The target is an HD-GYP domain-containing protein from Gammaproteobacteria.

Target sequence: MAEATGRKPPEEVKKPEYSYTANALIEAYDVISRSRRYEQGAPLALGIADLNAYCEQYELPVERYIFNAVIFDLDNQFIDEAYKKMKKKSA

Starting minibinder: GEEERERMRGLFLALIRAFFSYLGGEAEEVIAKLSKHPNELVRELVEDLKEASKRGRAIVKEPEKFSDEEVKVTAQKLLDLFIELYRIAAQ

Structure prediction before any mutation:
Amino acid sequence: MAEATGRKPPEEVKKPEYSYTANALIEAYDVISRSRRYEQGAPLALGIADLNAYCEQYELPVERYIFNAVIFDLDNQFIDEAYKKMKKKSA
Amino acid sequence: GEEERERMRGLFLALIRAFFSYLGGEAEEVIAKLSKHPNELVRELVEDLKEASKRGRAIVKEPEKFSDEEVKVTAQKLLDLFIELYRIAAQ
Repeated sequence: MAEATGRKPPEEVKKPEYSYTANALIEAYDVISRSRRYEQGAPLALGIADLNAYCEQYELPVERYIFNAVIFDLDNQFIDEAYKKMKKKSA
Repeated sequence: GEEERERMRGLFLALIRAFFSYLGGEAEEVIAKLSKHPNELVRELVEDLKEASKRGRAIVKEPEKFSDEEVKVTAQKLLDLFIELYRIAAQ
């Protein structure tokens, strides 16, 4: 009967002002990025092994396939921006 | 400092882009499924997700028109509202 009345219905509809997901994803990317390798000063992209190592130590805020997609997309944008800056400098 | 703020803005903007690339279709399905949900708070969250989506698309189109805080809050709302509504829709 704990589920009939007085159970935790407010916990199923959370306040919209708390956003753990976006902050947790950015924090995860920051942590994973600390393991980034460089070759001759150029950053190398993160790989699945880097994400796997993170997932072994931390709970994820989302399902794994969402986590992978978002982290890799963040990294793709970082890598693209980094190479654009290096190409402009070397011109 | 200023460089860290620029970096964080870039990460939140990248999250908004990733959201529409990978979750946009599912967000539309959840909105459609829950728009007439009997619980008023659920309907309110659906409207909040619709509004956040409209702002997120505007930010992606013309990011220079939005403050760091507007980009951050929009990314946060998109992800947490979607995850909460996705969980409700699966019930």

All structures and effects described here are predictions, and none rests on a measurement.

The first variant has glycine in place of Leu15 and tyrosine in place of Gln76, and its predicted binding is reduced. On binder helix 1, Leu15 lies against target Ala22, Leu25, Ile26 and Leu74, whereas glycine only grazes Leu74. On helix 3, Tyr76 keeps the contact with target Ser19, adds Ala22 and Ile26, and hydrogen-bonds to Asn23. The binder shifts, and the lost nonpolar packing probably outweighs these gains.

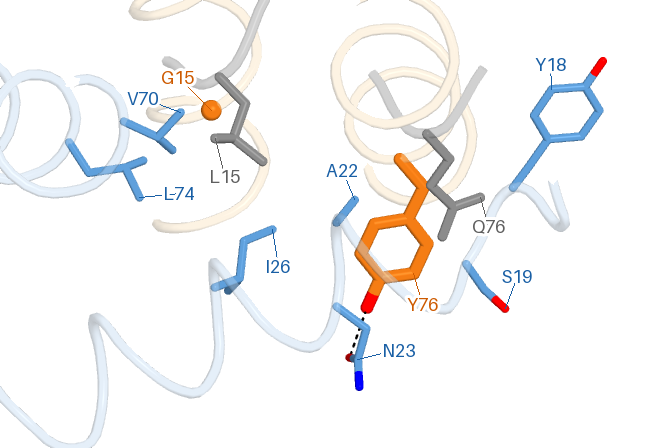
Tyrosine in place of Gln76 and glycine in place of Leu15, with old side chains gray, new ones orange, and target residues, including Asn23, Ile26 and Leu74, blue. Throughout, dashed lines are the polar contacts of just the one model drawn; the discussion ignores those that don't recur across predictions.

With glutamine in place of Asp80, predicted affinity increases greatly. Both residues hydrogen-bond to the backbone and side chain of target Thr21, but glutamine leaves Ser19 to rest against Glu17 and Tyr18. Binder Lys77 and Leu81 also meet target Tyr18, and binder Arg87 bonds to the backbone of target Pro61. A neutral side chain is plausibly easier to bury here than a carboxylate. This variant becomes the parent sequence, on which further swaps are made.

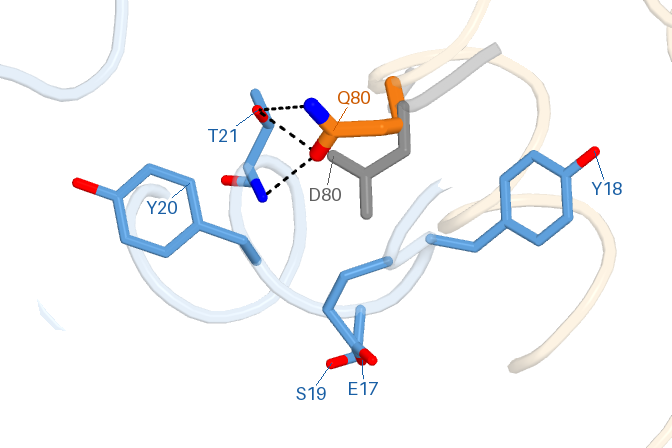
Glutamine in place of Asp80, beside target residues Glu17 to Thr21.

Lysine in place of Arg17, together with asparagine in place of Glu84, is computed to be favorable. Lysine lies against target Gln77 as arginine does, while asparagine loses most of the glutamate's contact with target Pro16. The contacts do not explain the gain. Both swaps enter the parent sequence.

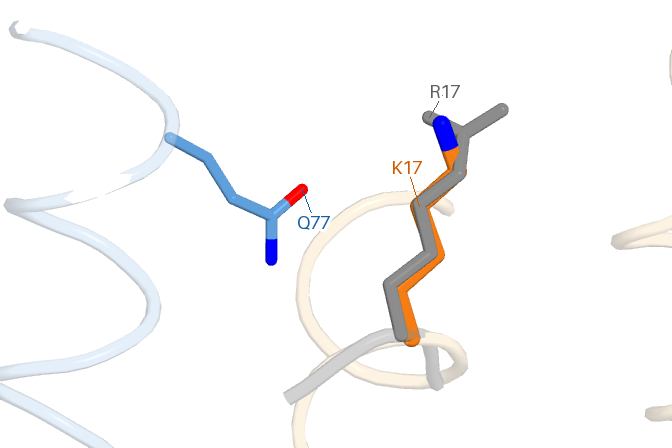
Lysine in place of Arg17, with target Gln77.

A variant with tryptophan in place of Ile83 and asparagine in place of Gln91 is far inferior by the score. Isoleucine on helix 3 sits against target Val62, but tryptophan finds no lasting partner, and binder Arg87 loses its bond to target Pro61. Position 91 makes no stable contact in either form, so the bulky ring is the likelier cause.

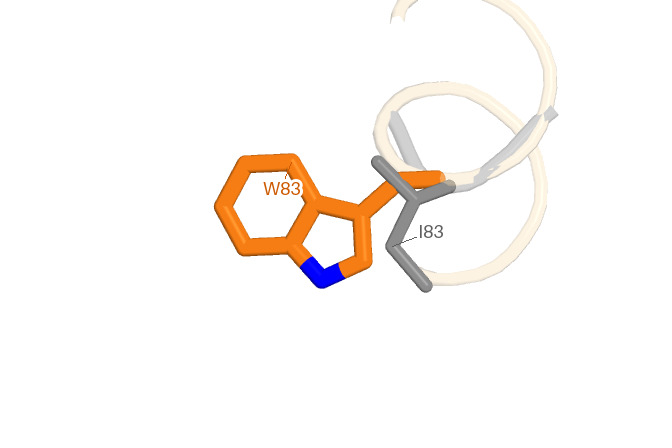
Tryptophan in place of Ile83, with the old binder superimposed on the new pose.

Histidine in place of Lys17 and valine in place of Lys77 leave predicted binding essentially unchanged. Histidine adds hydrogen bonds to target Asp73 and Gln77, and valine still touches target Tyr18. Helix 3 loses some packing elsewhere, which may offset the new bonds. Neither swap is kept.

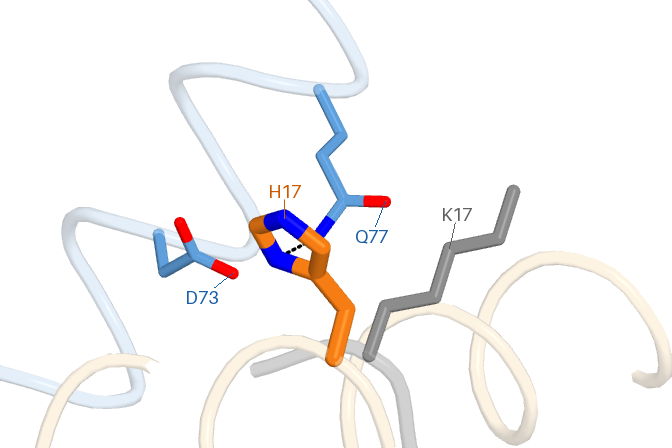
Histidine in place of Lys17, with target Asp73 and Gln77.

With glutamate in place of Lys17 and tyrosine in place of Leu79, predicted affinity stays about level. Glutamate bonds to target Gln77 but brings its negative charge close to Asp73. Tyrosine preserves the leucine's contacts with target Thr21 and Leu25 and also reaches Val70. Gains and costs may cancel, and the parent sequence stands.

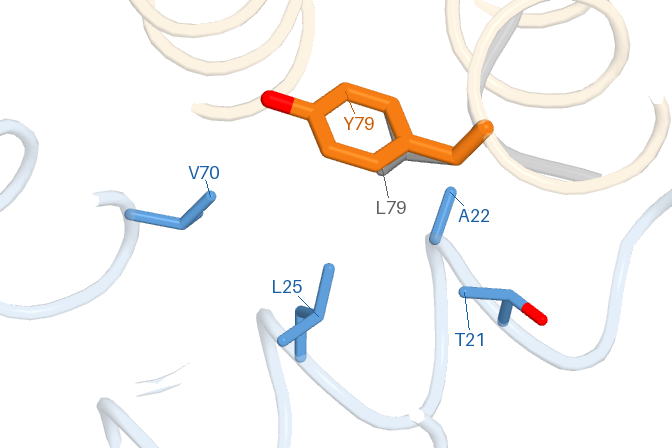
Tyrosine in place of Leu79, among target Thr21, Ala22, Leu25 and Val70.

Glutamate in place of Leu41, combined with tryptophan in place of Leu79, is computed to be strongly unfavorable. On helix 2, glutamate gives up the leucine's nonpolar contact with target Val13. Tryptophan leaves target Thr21 and lies against Leu25, Ile66 and Val70, with the binder docked differently. The ring may be too large for the original fit, though either swap could be responsible.

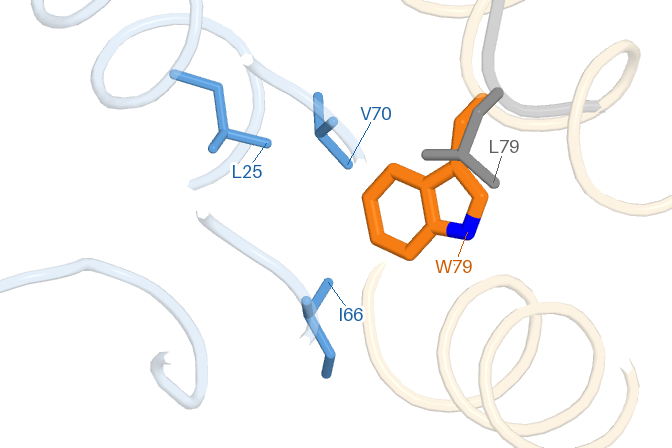
Tryptophan in place of Leu79, with target Leu25, Ile66 and Val70 and the old binder overlaid on the new pose.

A variant carrying aspartate in place of Glu44 and arginine in place of Lys77 is about equal by the score. The shorter acid loses a marginal contact with target Lys15, and arginine leans on target Tyr18 as lysine does. Both swaps conserve charge, which fits the neutral result, and neither is retained.

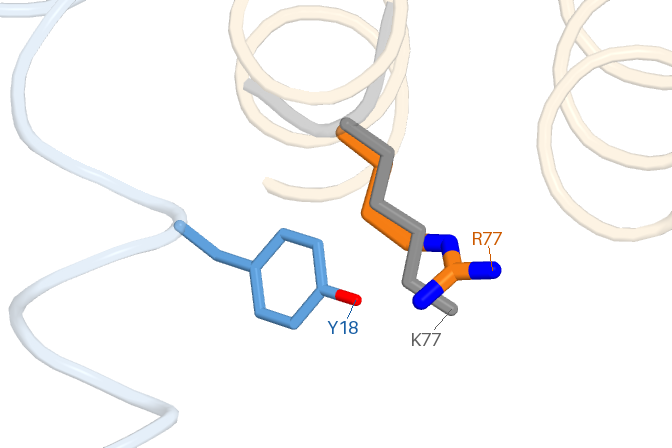
Arginine in place of Lys77, next to target Tyr18.

When methionine stands in place of Ala14, predicted affinity decreases. Alanine contributes a backbone hydrogen bond to target Gln77, whereas methionine spreads across Tyr29, Leu74, Gln77 and Phe78. Along helix 1, however, binder Leu15, Tyr22 and Leu23 lose touch with target Ala22, Ala69 and Ile66, respectively. The long side chain seems to gain local contact by levering the rest of the helix out of position.

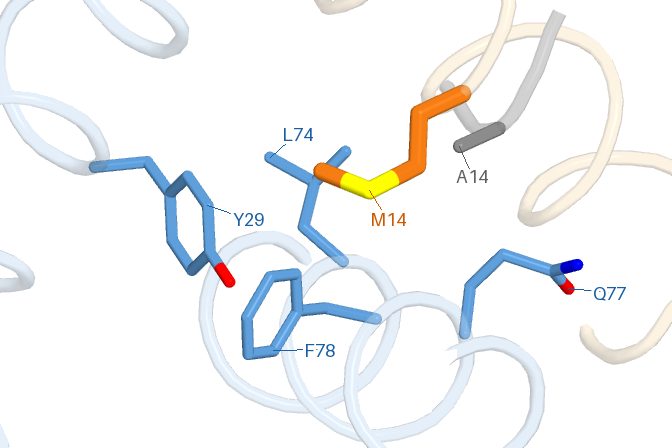
Methionine in place of Ala14, among target Tyr29, Leu74, Gln77 and Phe78.

With phenylalanine in place of Leu23 and aspartate in place of Gln80, predicted binding is sharply reduced. Phenylalanine touches target Ile66 as leucine does, and aspartate retains the hydrogen bonds to target Thr21 and the contacts with Pro16 and Tyr18. Lost contacts thus offer no explanation. The earlier single swap at position 80 suggests that the returning charge is costly, although Phe23 may contribute.

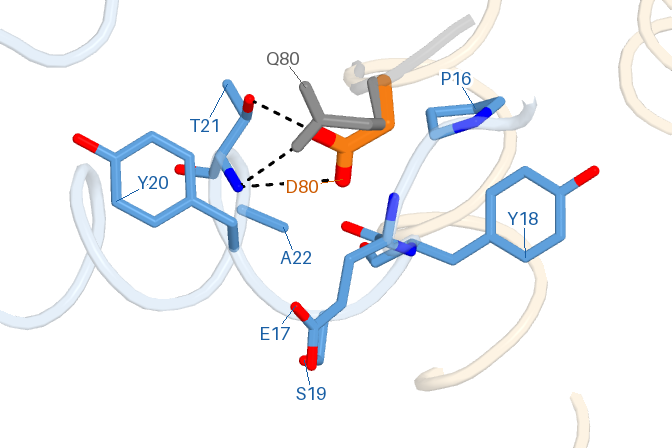
Aspartate in place of Gln80, beside target residues Pro16 to Ala22.

Arginine in place of Leu11 is computed to be roughly neutral. Leucine on helix 1 covers target Ile26 and Tyr29, while arginine keeps Ile26 and exchanges Tyr29 for a salt bridge with Asp30. The ion pair apparently just compensates for the lost packing, and the parent sequence keeps leucine.

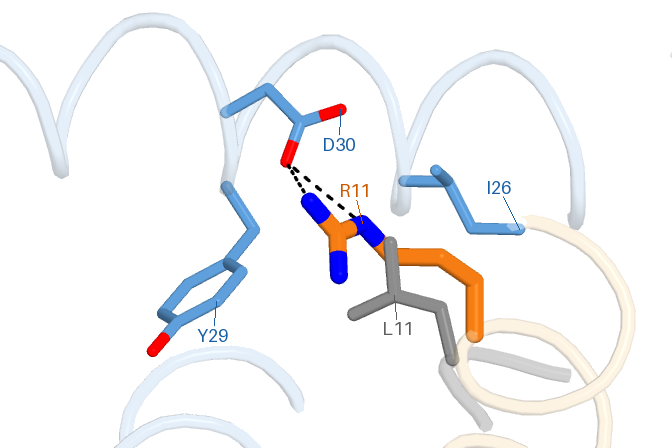
Arginine in place of Leu11, with target Ile26, Tyr29 and Asp30.

Methionine in place of Leu15 and valine in place of Phe82 give a variant that is markedly inferior by the score. Position 15 moves from target Ala22, Ile26 and Leu74 to Leu25 and Val70, and position 82 loses a faint contact with target Ile66. The binder shifts, its Leu11 and Phe12 parting from target Tyr29 and Ile26, respectively. Leucine's branched shape may matter, or the smaller Val82 may disturb the binder's own packing.

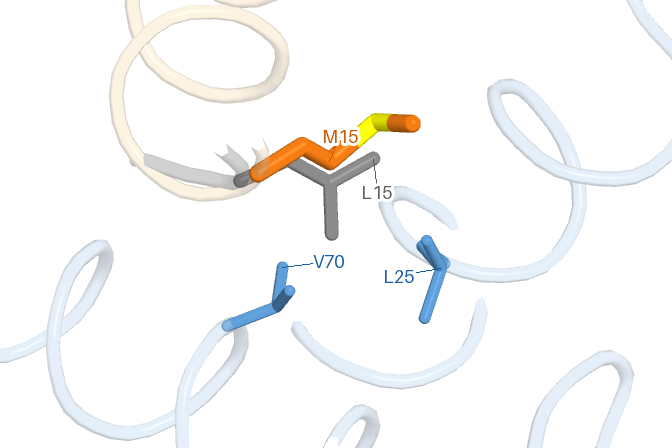
Methionine in place of Leu15, with target Leu25 and Val70 and the old binder superimposed on the new pose.

With asparagine in place of Ala14 and leucine in place of Tyr86, predicted binding is much the same. Asparagine keeps the backbone bond to target Gln77 and also rests against that residue. Leucine gives up the tyrosine's contact with target Glu63 and its hydrogen bond to Tyr65, only brushing Tyr65 and Ile66. Those interactions appear dispensable or compensated, and the swaps are not carried forward.

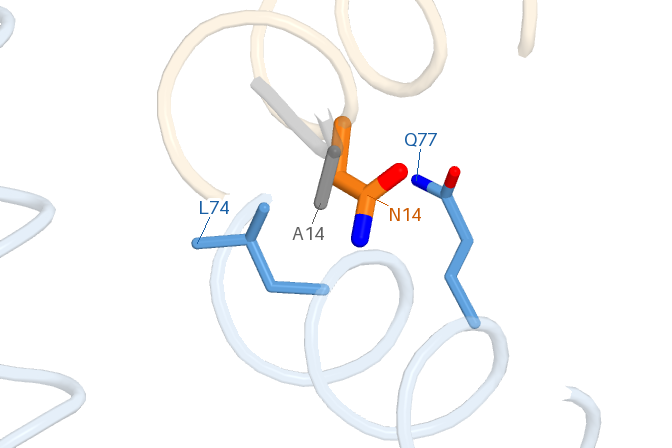
Asparagine in place of Ala14, near target Leu74 and Gln77.

Tyrosine in place of Gln80 leaves predicted affinity about where it is. The ring lies against target Glu17 and Tyr18 without the glutamine's hydrogen bonds to Thr21. Those bonds therefore seem replaceable, supporting the inference that glutamine's advantage over aspartate lies in neutrality or reach. Glutamine stays in the parent sequence.

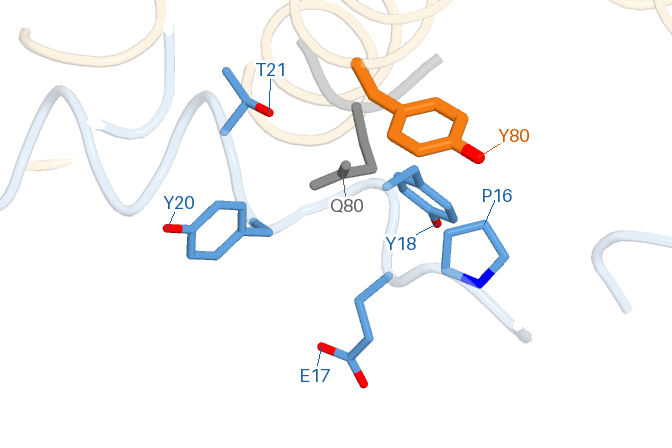
Tyrosine in place of Gln80, with target residues including Glu17, Tyr18 and Thr21.

A variant with lysine in place of Tyr22 and alanine in place of Ser53 is superior by the score. Like tyrosine, lysine lies along target Ala69 and Asp73, and binder Ser21 gains a hydrogen bond to that aspartate. A positive charge plausibly suits this acidic spot, although no salt bridge to it appears. Position 53 has no lasting target contact before or after, but alanine could stabilize helix 2. Both swaps join the parent sequence.

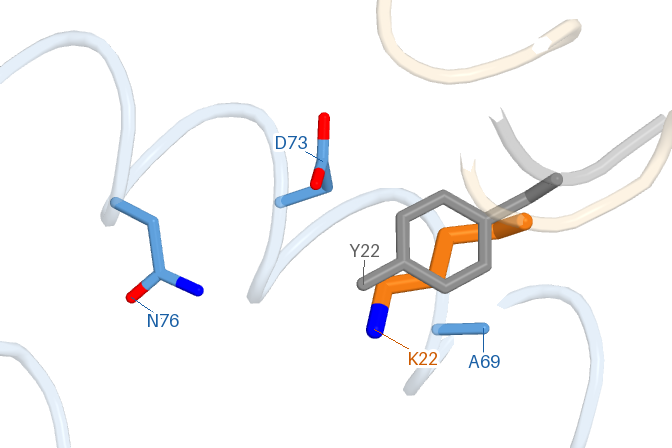
Lysine in place of Tyr22, with target Ala69, Asp73 and Asn76.

With phenylalanine in place of both Leu15 and Gln80, predicted affinity decreases steeply. Phe15 keeps target Ala22 but trades Ile26 and Leu74 for Leu25 and Val70. Phe80 loses the bonds to target Thr21 and rests on Glu17 and Tyr18, much like the tolerated tyrosine. Position 15 is therefore the more probable source of the loss.

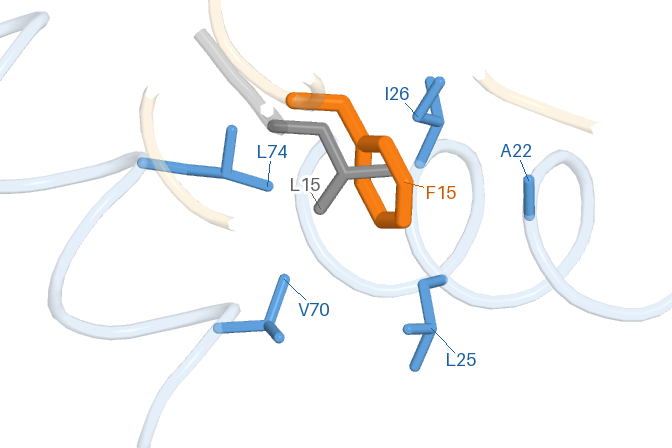
Phenylalanine in place of Leu15, among target Ala22, Leu25, Ile26, Val70 and Leu74.

The best design overall carries Lys17, Lys22, Ala53, Gln80 and Asn84. Its predicted binding is greatly improved over the start, and its interface is modelled with confidence.

Final sequence: GEEERERMRGLFLALIKAFFSKLGGEAEEVIAKLSKHPNELVRELVEDLKEAAKRGRAIVKEPEKFSDEEVKVTAQKLLQLFINLYRIAAQ

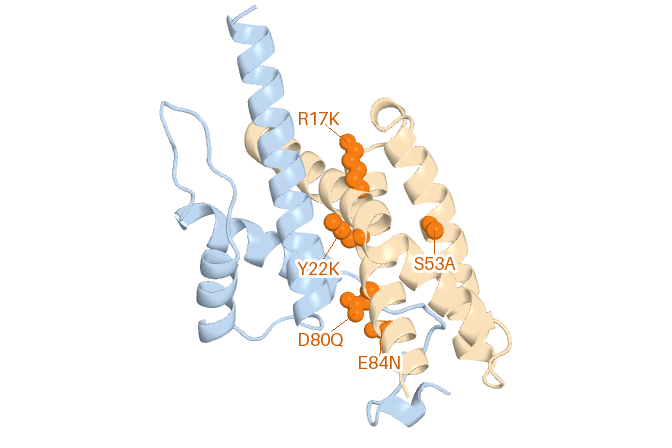
The whole final complex, with the target pale blue, the binder pale orange, and side chains that differ from the start as orange spheres.

The predictions favor a binder that lays helices 1 and 3 across the target's nonpolar surface with aliphatic side chains of moderate size. Binder Leu15 fits target Ala22, Ile26 and Leu74, binder Leu79 fits target Thr21, Ala22 and Leu25, and binder Ile83 fits target Val62. At binder position 80, beside target Tyr18 and Thr21, they favor an uncharged residue such as glutamine or tyrosine. Lysine at binder position 22, near target Asp73, is favored at least in combination with Ala53, while binder positions 11, 17 and 77 accept varied chemistry.

The clearest things to avoid in the binder are aspartate at 80 and methionine at 14. Replacing Leu15, or putting tryptophan at 79 or 83, also accompanies reduced predicted binding, though always alongside a second swap. On this target, added contacts appear to be worth less than keeping both helices seated.